# What does D-alanyl carrier protein want from a nanobody?

The target is D-alanyl carrier protein from Actinomycetes, possibly one domain of a longer protein: MDVRAELTEFLSGATGDRIGPDEDYFARGLVNSLFALELVTFVERRFGLAVEVEDLDLDHFRTINRLTDFVHMKTAA

The starting nanobody, numbered sequentially along the chain: QVQLVESGGGLVQAGGSLRLSCAASGATFSLKIMTWFRQAPGKEREFVAAVSTSSGRATYLPSVKGRFTISRDNAKNTVYLQMSSLKPEDTAVYYCGGLEHRGLLIPETVDYWGQGTQVTVSS

Backbone model:
């Protein structure tokens, strides 16, 4: 499973734009309420993990690389 | 339909304490997260604290961690923000928010907002 590739595909499809691995897609103004909810749901369902309230830190979700690191951290246990 | 009403704001000297309250009414069982955000003049609304309505677990903006505590009284459908060691940088309008779904803690995911309560911290 290539977590980075999965996230890249999802984010590009959801935003309609190509997203670099360290690009802050919240700073680009592409975020709406549906996207923010879909991102958390996608991560939980695609990677089989539970996102707790303490995990909902925006810094985990700002870039593909950060979100990749978050998924690896949650699934390494 | 959920209504949120904040109270407890005011003027306080640096180093002081305040407790904000947020009374929730209506279909409150639908809320998964209750949260506090704040907005200083000329700035975007920023996340402060959140608590899960099911687990009671909480998370905080790093700059307020250790100084602020979010808590919830399930019987009263009320969320509190206990603020201690207040700094002039904490001056803002504080907004209570409710999320019907677990999502990122950003203004765009908040389904219901209160009217806001002003907190002013003087030096």
């Amino acid at each position: 499973m290539d977590v980075r590739a999965e996230l890249t595909e999802f984010l590009s499809g959801a935003t309609g734009d190509r997203i670099g691995p360290d690009e802050d897609y919240f700073a680009r103004g592409l975020v709406n309420s549906l996207f923010a909810l879909e991102l958390v749901t996608f991560v939980e369902r695609r990677f089989g993990l539970a996102v707790e309230v303490e995990d909902l830190d925006l810094d985990h979700f700002r870039t593909i690389n950060r979100l990749t690191d978050f998924v690896h951290m949650k699934t390494a246990a | 339909q959920v209504q949120l009403v904040e109270s407890g704001g005011g003027l306080v000297q640096a180093g002081g304490s305040l407790r904000l309250s947020c009374a929730a009414s209506g279909a409150t069982f639908s809320l998964k997260i209750m949260t506090w955000f704040r907005q200083a003049p000329g700035k975007e609304r920023e996340f402060v604290a959140a608590v899960s309505t099911s687990s009671g677990r909480a998370t905080y903006l790093p700059s307020v961690k250790g100084r602020f505590t979010i808590s919830r009284d399930n019987a009263k459908n009320t969320v509190y923000l206990q603020m201690s060691s207040l700094k002039p940088e904490d001056t803002a309008v504080y907004y209570c928010g409710g999320l019907e779904h677990r999502g990122l803690l950003i203004p765009e995911t908040v389904d219901y907002w209160g009217q806001g309560t002003q907190v002013t911290v003087s030096s």

Every structure and every verdict below comes from computation, not from a binding measurement.

## The CDR2 loop

Does T59W leave binding intact?

Prediction: No, it impairs binding. Position 59 lies in CDR2, the second of the nanobody's three variable loops. The substitution trades a small polar threonine for a large aromatic tryptophan. Neither the template nor the mutant is placed convincingly on the target, so there are no dependable contacts to compare, and the reason for the drop stays open. The template is unchanged.

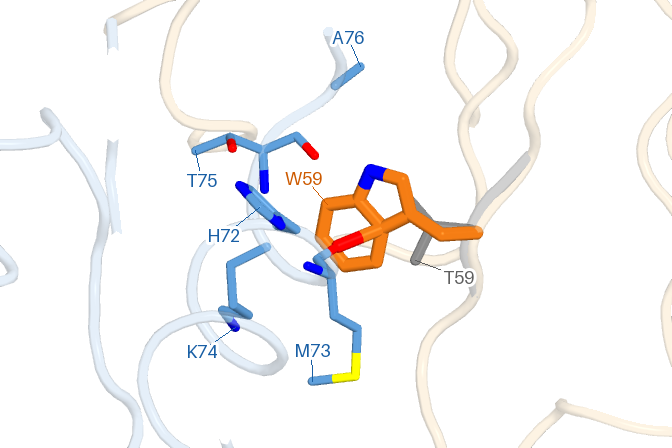
T59W, with the earlier nanobody laid onto the new pose, near target residues H72, M73, K74, T75 and A76; the old side chain is gray, the new one orange and the target blue. Only one of the repeated predictions is pictured each time, with dashes for its possible hydrogen bonds; the text follows the consensus of the predictions, so the two can differ.

What is A50V likely to do to binding?

Prediction: Likely diminish it. A50 sits at the start of CDR2, and valine adds a little greasy bulk there. Once again the modelling gives no trustworthy docked arrangement before or after the change, so the contacts cannot say why the mutant falls behind. The starting design remains the template.

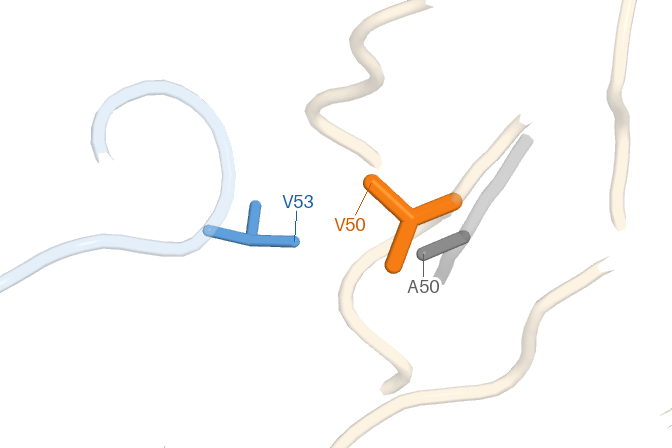
A50V in CDR2, drawn with the target's V53.

## The middle of CDR3

If the G103T mutant were made, would it lose its grip on the target?

Prediction: No, its grip would tighten, and by a large margin. Position 103 is in CDR3, the nanobody's third variable loop. With glycine there, the template has no reliable pose. With threonine, a confident one appears: the T103 side chain hydrogen-bonds to the backbone of the target's L37 and also rests against that residue. A likely reason is that threonine brings a hydroxyl and a methyl group where glycine has no side chain at all. G103T is carried forward and becomes the template.

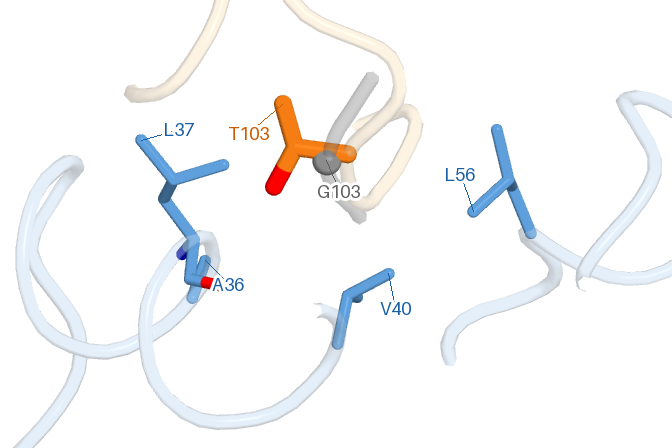
G103T in CDR3, with target residues A36, L37, V40 and L56.

Does the L104F mutant bind the target less or more avidly than the new template?

Prediction: Far less avidly. In the template, L104 nestles among the target's F26, A36, V40, L56 and F61, a greasy patch formed by its helices. F104 still reaches much of that patch, touching F26, A36, L39, V40, L58 and F61, but its neighbors suffer. T103 leaves L37 and hydrogen-bonds to the backbone of A36 instead, and the nanobody's L105 loses its backbone-to-backbone hydrogen bond with the target's L56. Phenylalanine is probably too bulky to fit without disturbing the loop. The template stays as it was.

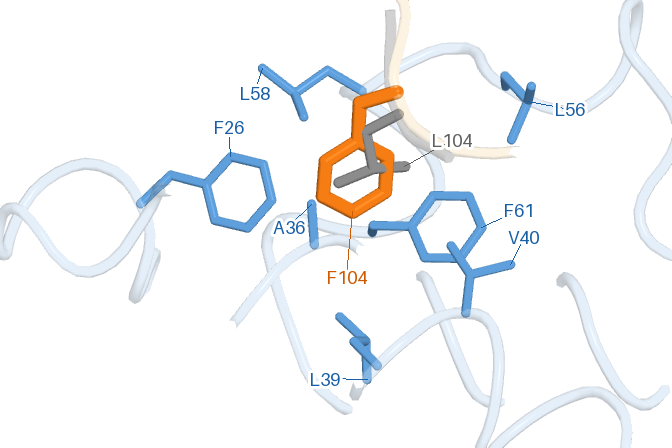
L104F in CDR3, with target residues F26, A36, L39, V40, L56, L58 and F61.

## CDR2 beside V53 and E54

Does T59V leave binding intact?

Prediction: No, it impairs binding. Now that the template has a confident pose, T59 can be seen lying against the target's V53 and E54. Valine has nearly the same shape and keeps both contacts, so the contact pattern doesn't explain the loss. One possible factor is the missing hydroxyl, since valine offers nothing polar beside the acidic E54. The mutant is set aside.

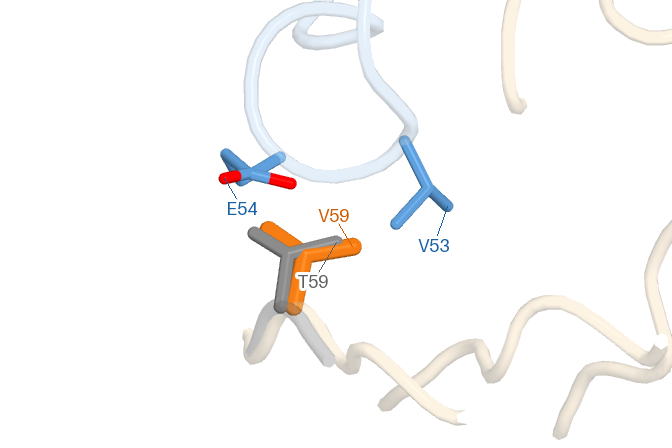
T59V in CDR2, with target residues V53 and E54.

What is R57T likely to do to binding?

Prediction: Likely diminish it. R57, also in CDR2, forms a salt bridge with the target's E54, its positive charge pairing with the glutamate's negative one. T57 rests on V53 instead and makes no such pair. The lost charge attraction is the probable cause. R57 stays in the template.

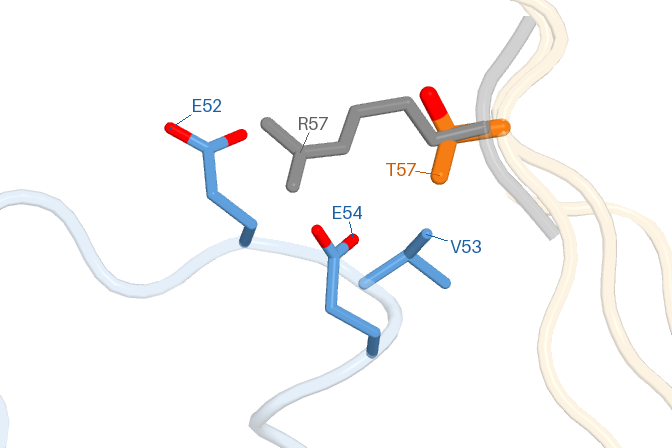
R57T in CDR2, with target residues E52, V53 and E54.

If the R57Y mutant were made, would it lose its grip on the target?

Prediction: Yes, its grip would loosen considerably. The salt bridge to the target's E54 disappears again, and Y57 makes only glancing contact with V53 and E54. Tyrosine is large and can hydrogen-bond, but it carries no positive charge to answer the glutamate, which probably accounts for at least part of the drop. The template keeps its arginine.

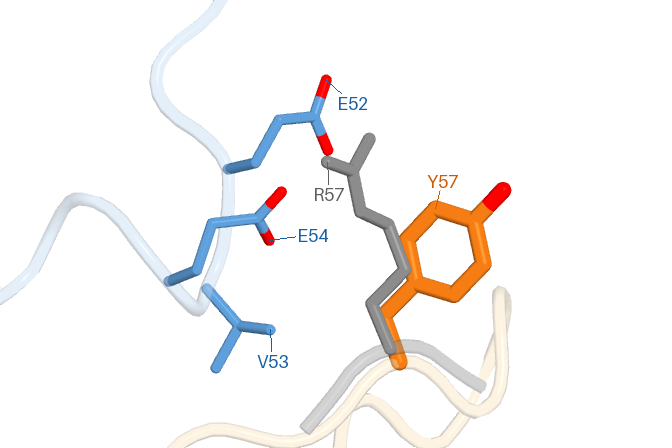
R57Y in CDR2, with target residues E52, V53 and E54.

Does the R57N mutant bind the target less or more avidly than the template?

Prediction: Less avidly. Asparagine does hold on to the target's E54, but through a hydrogen bond rather than a salt bridge. Polarity alone seems not to be enough here: a neutral side chain presumably makes a weaker partner for an acid than a charged one does. R57 is retained.

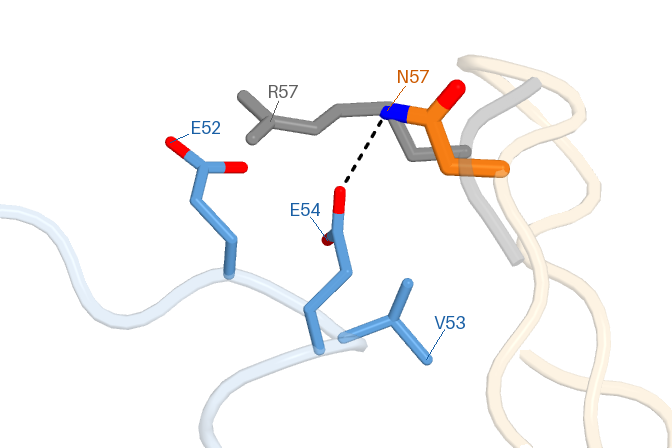
R57N in CDR2, with target residues E52, V53 and E54.

## CDR1 at position 33

Does I33M leave binding intact?

Prediction: No, it impairs binding. I33 belongs to CDR1, the first variable loop, and sits against the target's V53. M33 keeps that contact and adds one with L56, so a count of neighbors would point the wrong way. Methionine's chain is more flexible than isoleucine's, and holding it still may cost more than the extra contact returns. The template keeps I33.

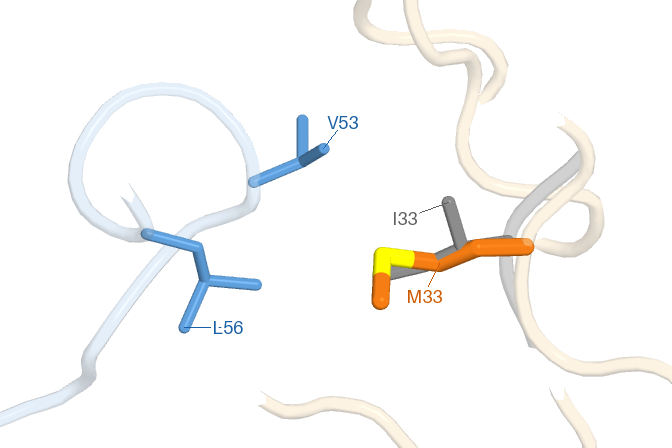
I33M in CDR1, with target residues V53 and L56.

## CDR3 from R102 to E108

What is R102P likely to do to binding?

Prediction: Likely diminish it severely. R102 does two jobs in the template: it forms a salt bridge with the target's E44, and its side chain hydrogen-bonds to the backbone of V51. P102 can do neither and only grazes L37 and L56. The neighboring H101 also loses its contact with L37. Replacing a long charged side chain with a short, uncharged one is the likeliest reason. R102 stays.

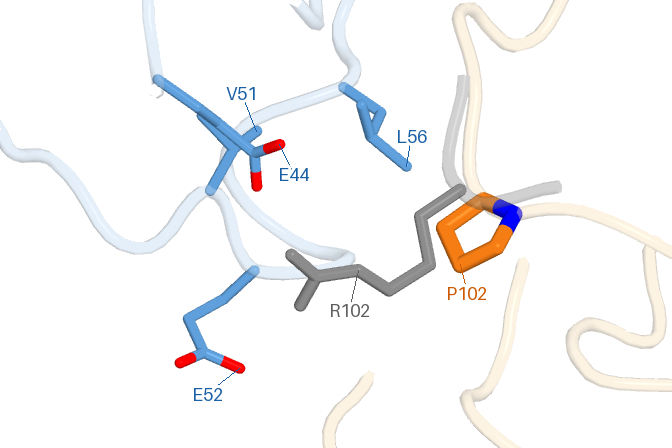
R102P in CDR3, with target residues E44, V51, E52 and L56.

If the L104I mutant were made, would it lose its grip on the target?

Prediction: No, its grip would tighten. Leucine and isoleucine contain the same atoms, branched differently. L104 touches the target's F26, A36, V40, L56 and F61; I104 keeps four of these and exchanges L56 for L58. The gain probably reflects a better fit of isoleucine's shape to this greasy patch, since the number of neighbors is unchanged. L104I joins G103T in the template.

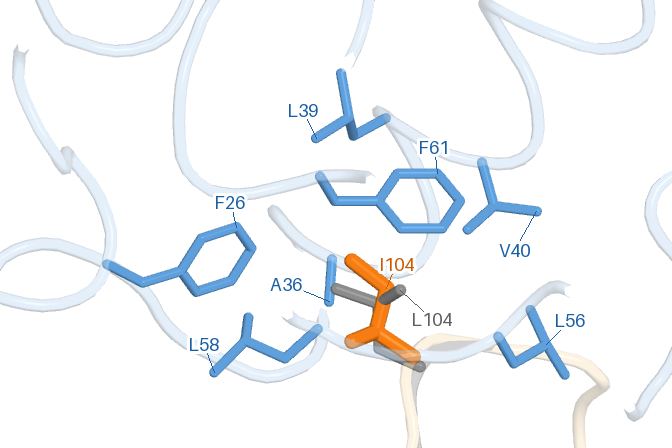
L104I in CDR3, with target residues F26, A36, L39, V40, L56, L58 and F61.

Does the E108F mutant bind the target less or more avidly than the template?

Prediction: More avidly. E108 lies further along CDR3 and has only a faint contact with the target's S33. F108 settles against F26, N32 and S33. A broad aromatic ring can cover more of this surface than glutamate does, and it leaves no charge beside the greasy F26, which plausibly explains the gain. The template now carries G103T, L104I and E108F.

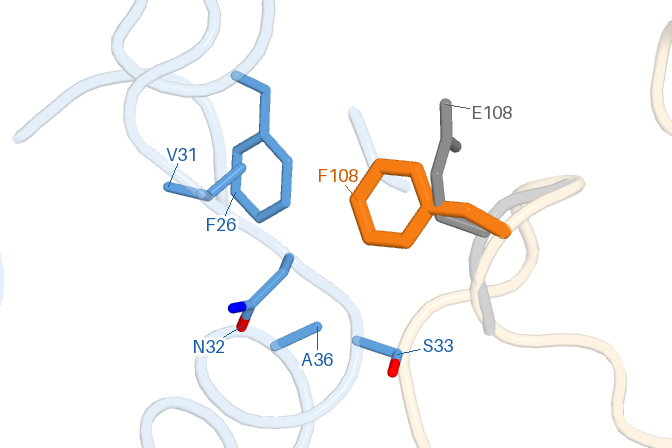
E108F in CDR3, with target residues F26, V31, N32, S33 and A36.

## CDR2 from A50 to A58

Does A50L leave binding intact?

Prediction: No, it impairs binding badly. In the template, A50 lightly brushes the target's V53. With leucine, the model no longer settles on a believable pose, so no new contacts can be trusted. Leucine is much larger than alanine, and crowding is a reasonable suspicion. The template keeps A50.

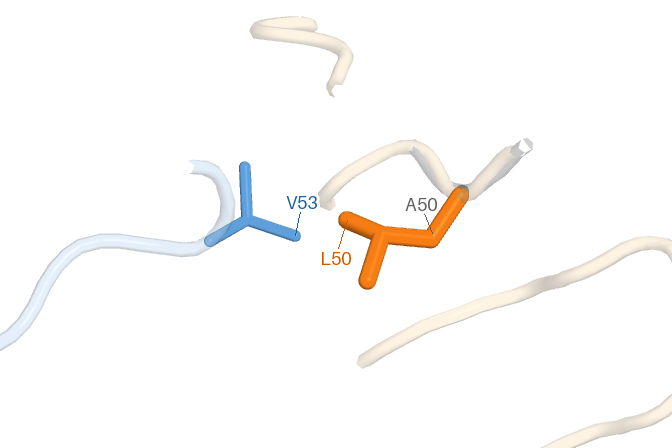
A50L laid onto the earlier design's pose, with the target's V53.

What is R57I likely to do to binding?

Prediction: Likely diminish it greatly. The salt bridge between R57 and the target's E54 is there in the template, but the I57 mutant has no dependable pose at all. Isoleucine is greasy and uncharged, so it has nothing to offer an acidic partner, a plausible reason for the collapse. Arginine remains in place.

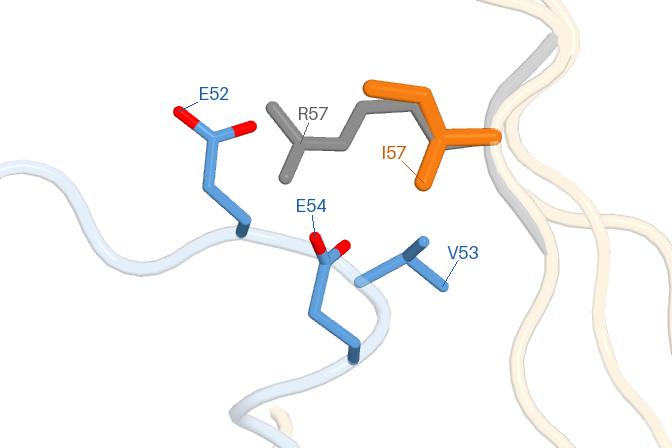
R57I laid onto the earlier design's pose, with target residues E52, V53 and E54.

If the S52K mutant were made, would it lose its grip on the target?

Prediction: Yes, its grip would loosen markedly. S52 lies against the target's V53, and K52 does too, so the contacts themselves don't account for the size of the loss. Lysine is far longer than serine and carries a charge, which may suit a spot beside a greasy valine poorly. S52 stays.

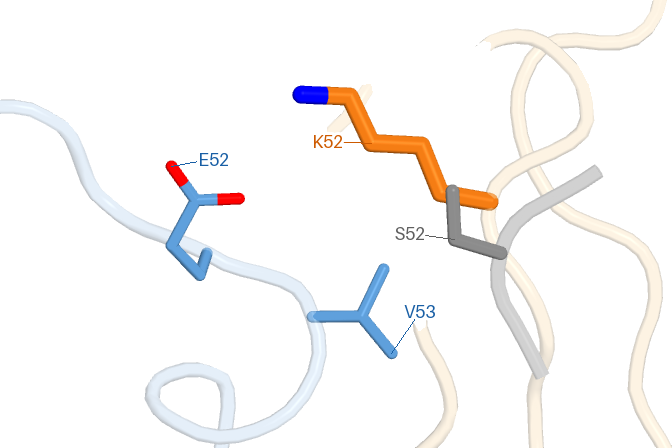
S52K in CDR2, with target residues E52 and V53.

Does the S52V mutant bind the target less or more avidly than the template?

Prediction: Far less avidly. Here the template's contact between S52 and the target's V53 gives way to a model with no convincing placement. A greasy residue facing a valine might sound like an improvement, yet the prediction disagrees. Perhaps the loop needs serine's small size or its hydroxyl, but the contacts can't settle which. The template is unchanged.

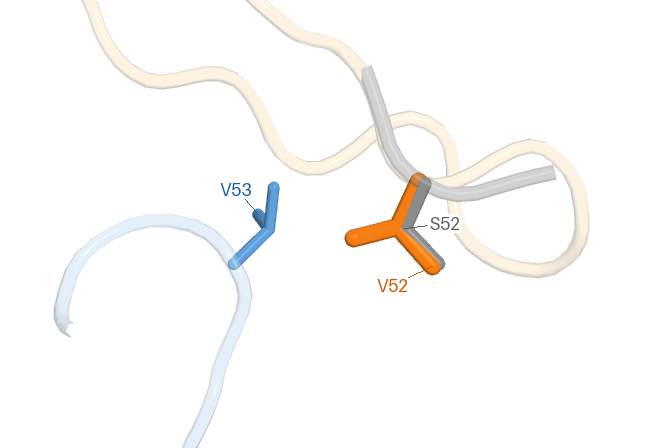
S52V laid onto the earlier design's pose, with the target's V53.

Does A58I leave binding intact?

Prediction: Yes, essentially untouched. A58 just grazes the target's V53, and I58 does little more, grazing V53 and E54. Nearby, R57 gains a salt bridge with the target's E52, but no overall benefit follows. Position 58 probably sits at the margin of the interface, where added bulk neither helps nor hurts much. With no clear gain, A58 is kept.

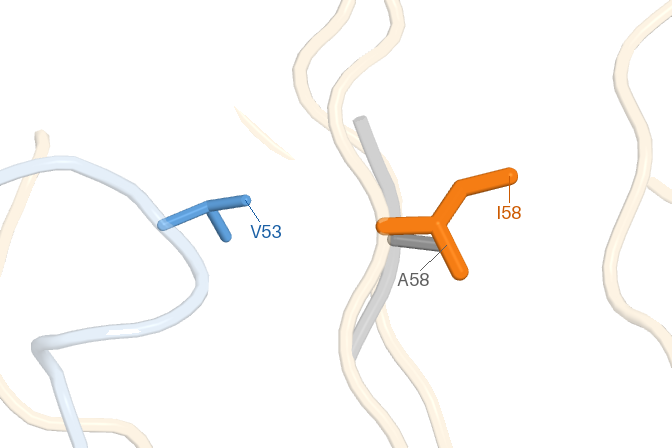
A58I in CDR2, with the target's V53.

## Position 104 in CDR3

What is I104M likely to do to binding?

Prediction: Likely diminish it strongly. I104 touches the target's F26, A36, V40, L58 and F61. M104 keeps all but V40, and the whole pose shifts. Methionine is greasy too, but longer, unbranched and more flexible, so it probably fills this patch less snugly. The template holds on to I104.

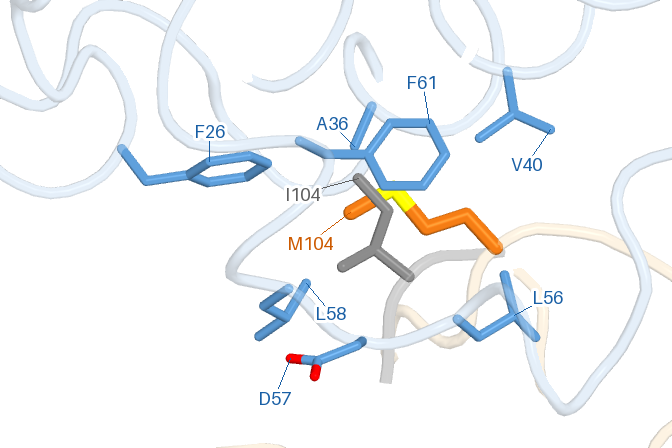
I104M in CDR3, with target residues F26, A36, V40, L56, D57, L58 and F61.

## Position 58 in CDR2

If the A58Y mutant were made, would it lose its grip on the target?

Prediction: No, its grip stays about the same. Y58, like the isoleucine tried here, makes only slight contact with the target's V53 and E54. R57 gains a salt bridge with E52 and also leans on E54, again without a clear overall gain. Even a large aromatic side chain seems to find little to hold at this position. A58 stays.

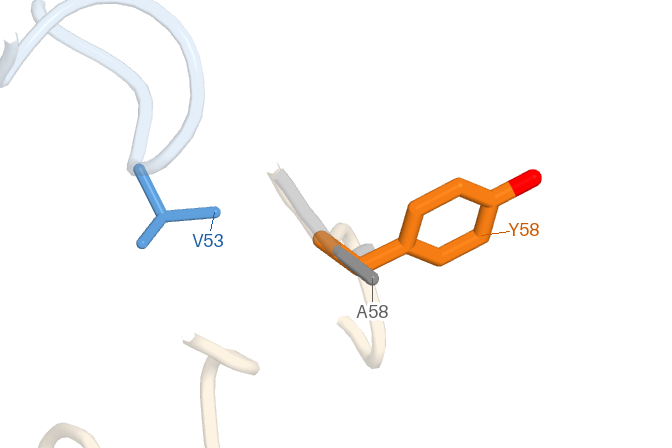
A58Y in CDR2, with the target's V53.

## The best design and its interface

The best design overall combines G103T, L104I and E108F, and is predicted to be a far better binder than the starting nanobody: QVQLVESGGGLVQAGGSLRLSCAASGATFSLKIMTWFRQAPGKEREFVAAVSTSSGRATYLPSVKGRFTISRDNAKNTVYLQMSSLKPEDTAVYYCGGLEHRTILIPFTVDYWGQGTQVTVSS

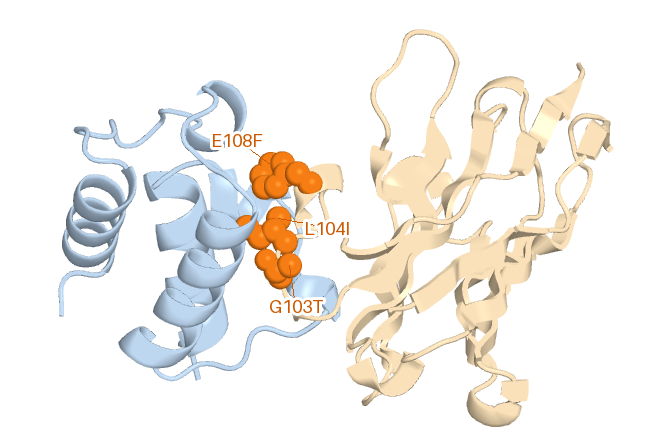
The whole complex, with the target in pale blue, the nanobody in pale orange and the side chains that differ from the start as orange spheres.

The predictions favor a nanobody that leads with CDR3. Its position 104 faces the target's greasy patch of F26, A36, V40, L58 and F61, and wants a compact, branched, greasy side chain: isoleucine does better than leucine, while phenylalanine and methionine fall far behind. Position 108 favors an aromatic ring over an acid, beside F26, N32 and S33. At 103, threonine far outdoes glycine, though nothing else was tried.

Charge matters at two places. R102 pairs with the target's E44 and R57 with its E54. Four uncharged replacements at 57 all lose ground, including an asparagine that still hydrogen-bonds to E54. Only proline was tested at 102, so its lesson is less specific.

Around the target's V53, restraint is favored. Positions 50 and 52 do best with the original alanine and serine, and larger side chains cost binding in every case tried. T59 also outperforms both valine and tryptophan, and I33 outperforms methionine, although the contacts don't fully explain why. Position 58 is tolerant, but offers no clear gain.

H101, L105, I106 and T109 also touch the target in the best model. None of them was varied, so their preferences remain unknown. The broader caution is that extra contacts don't guarantee a better prediction: fit, charge and an undisturbed loop appear to matter as well.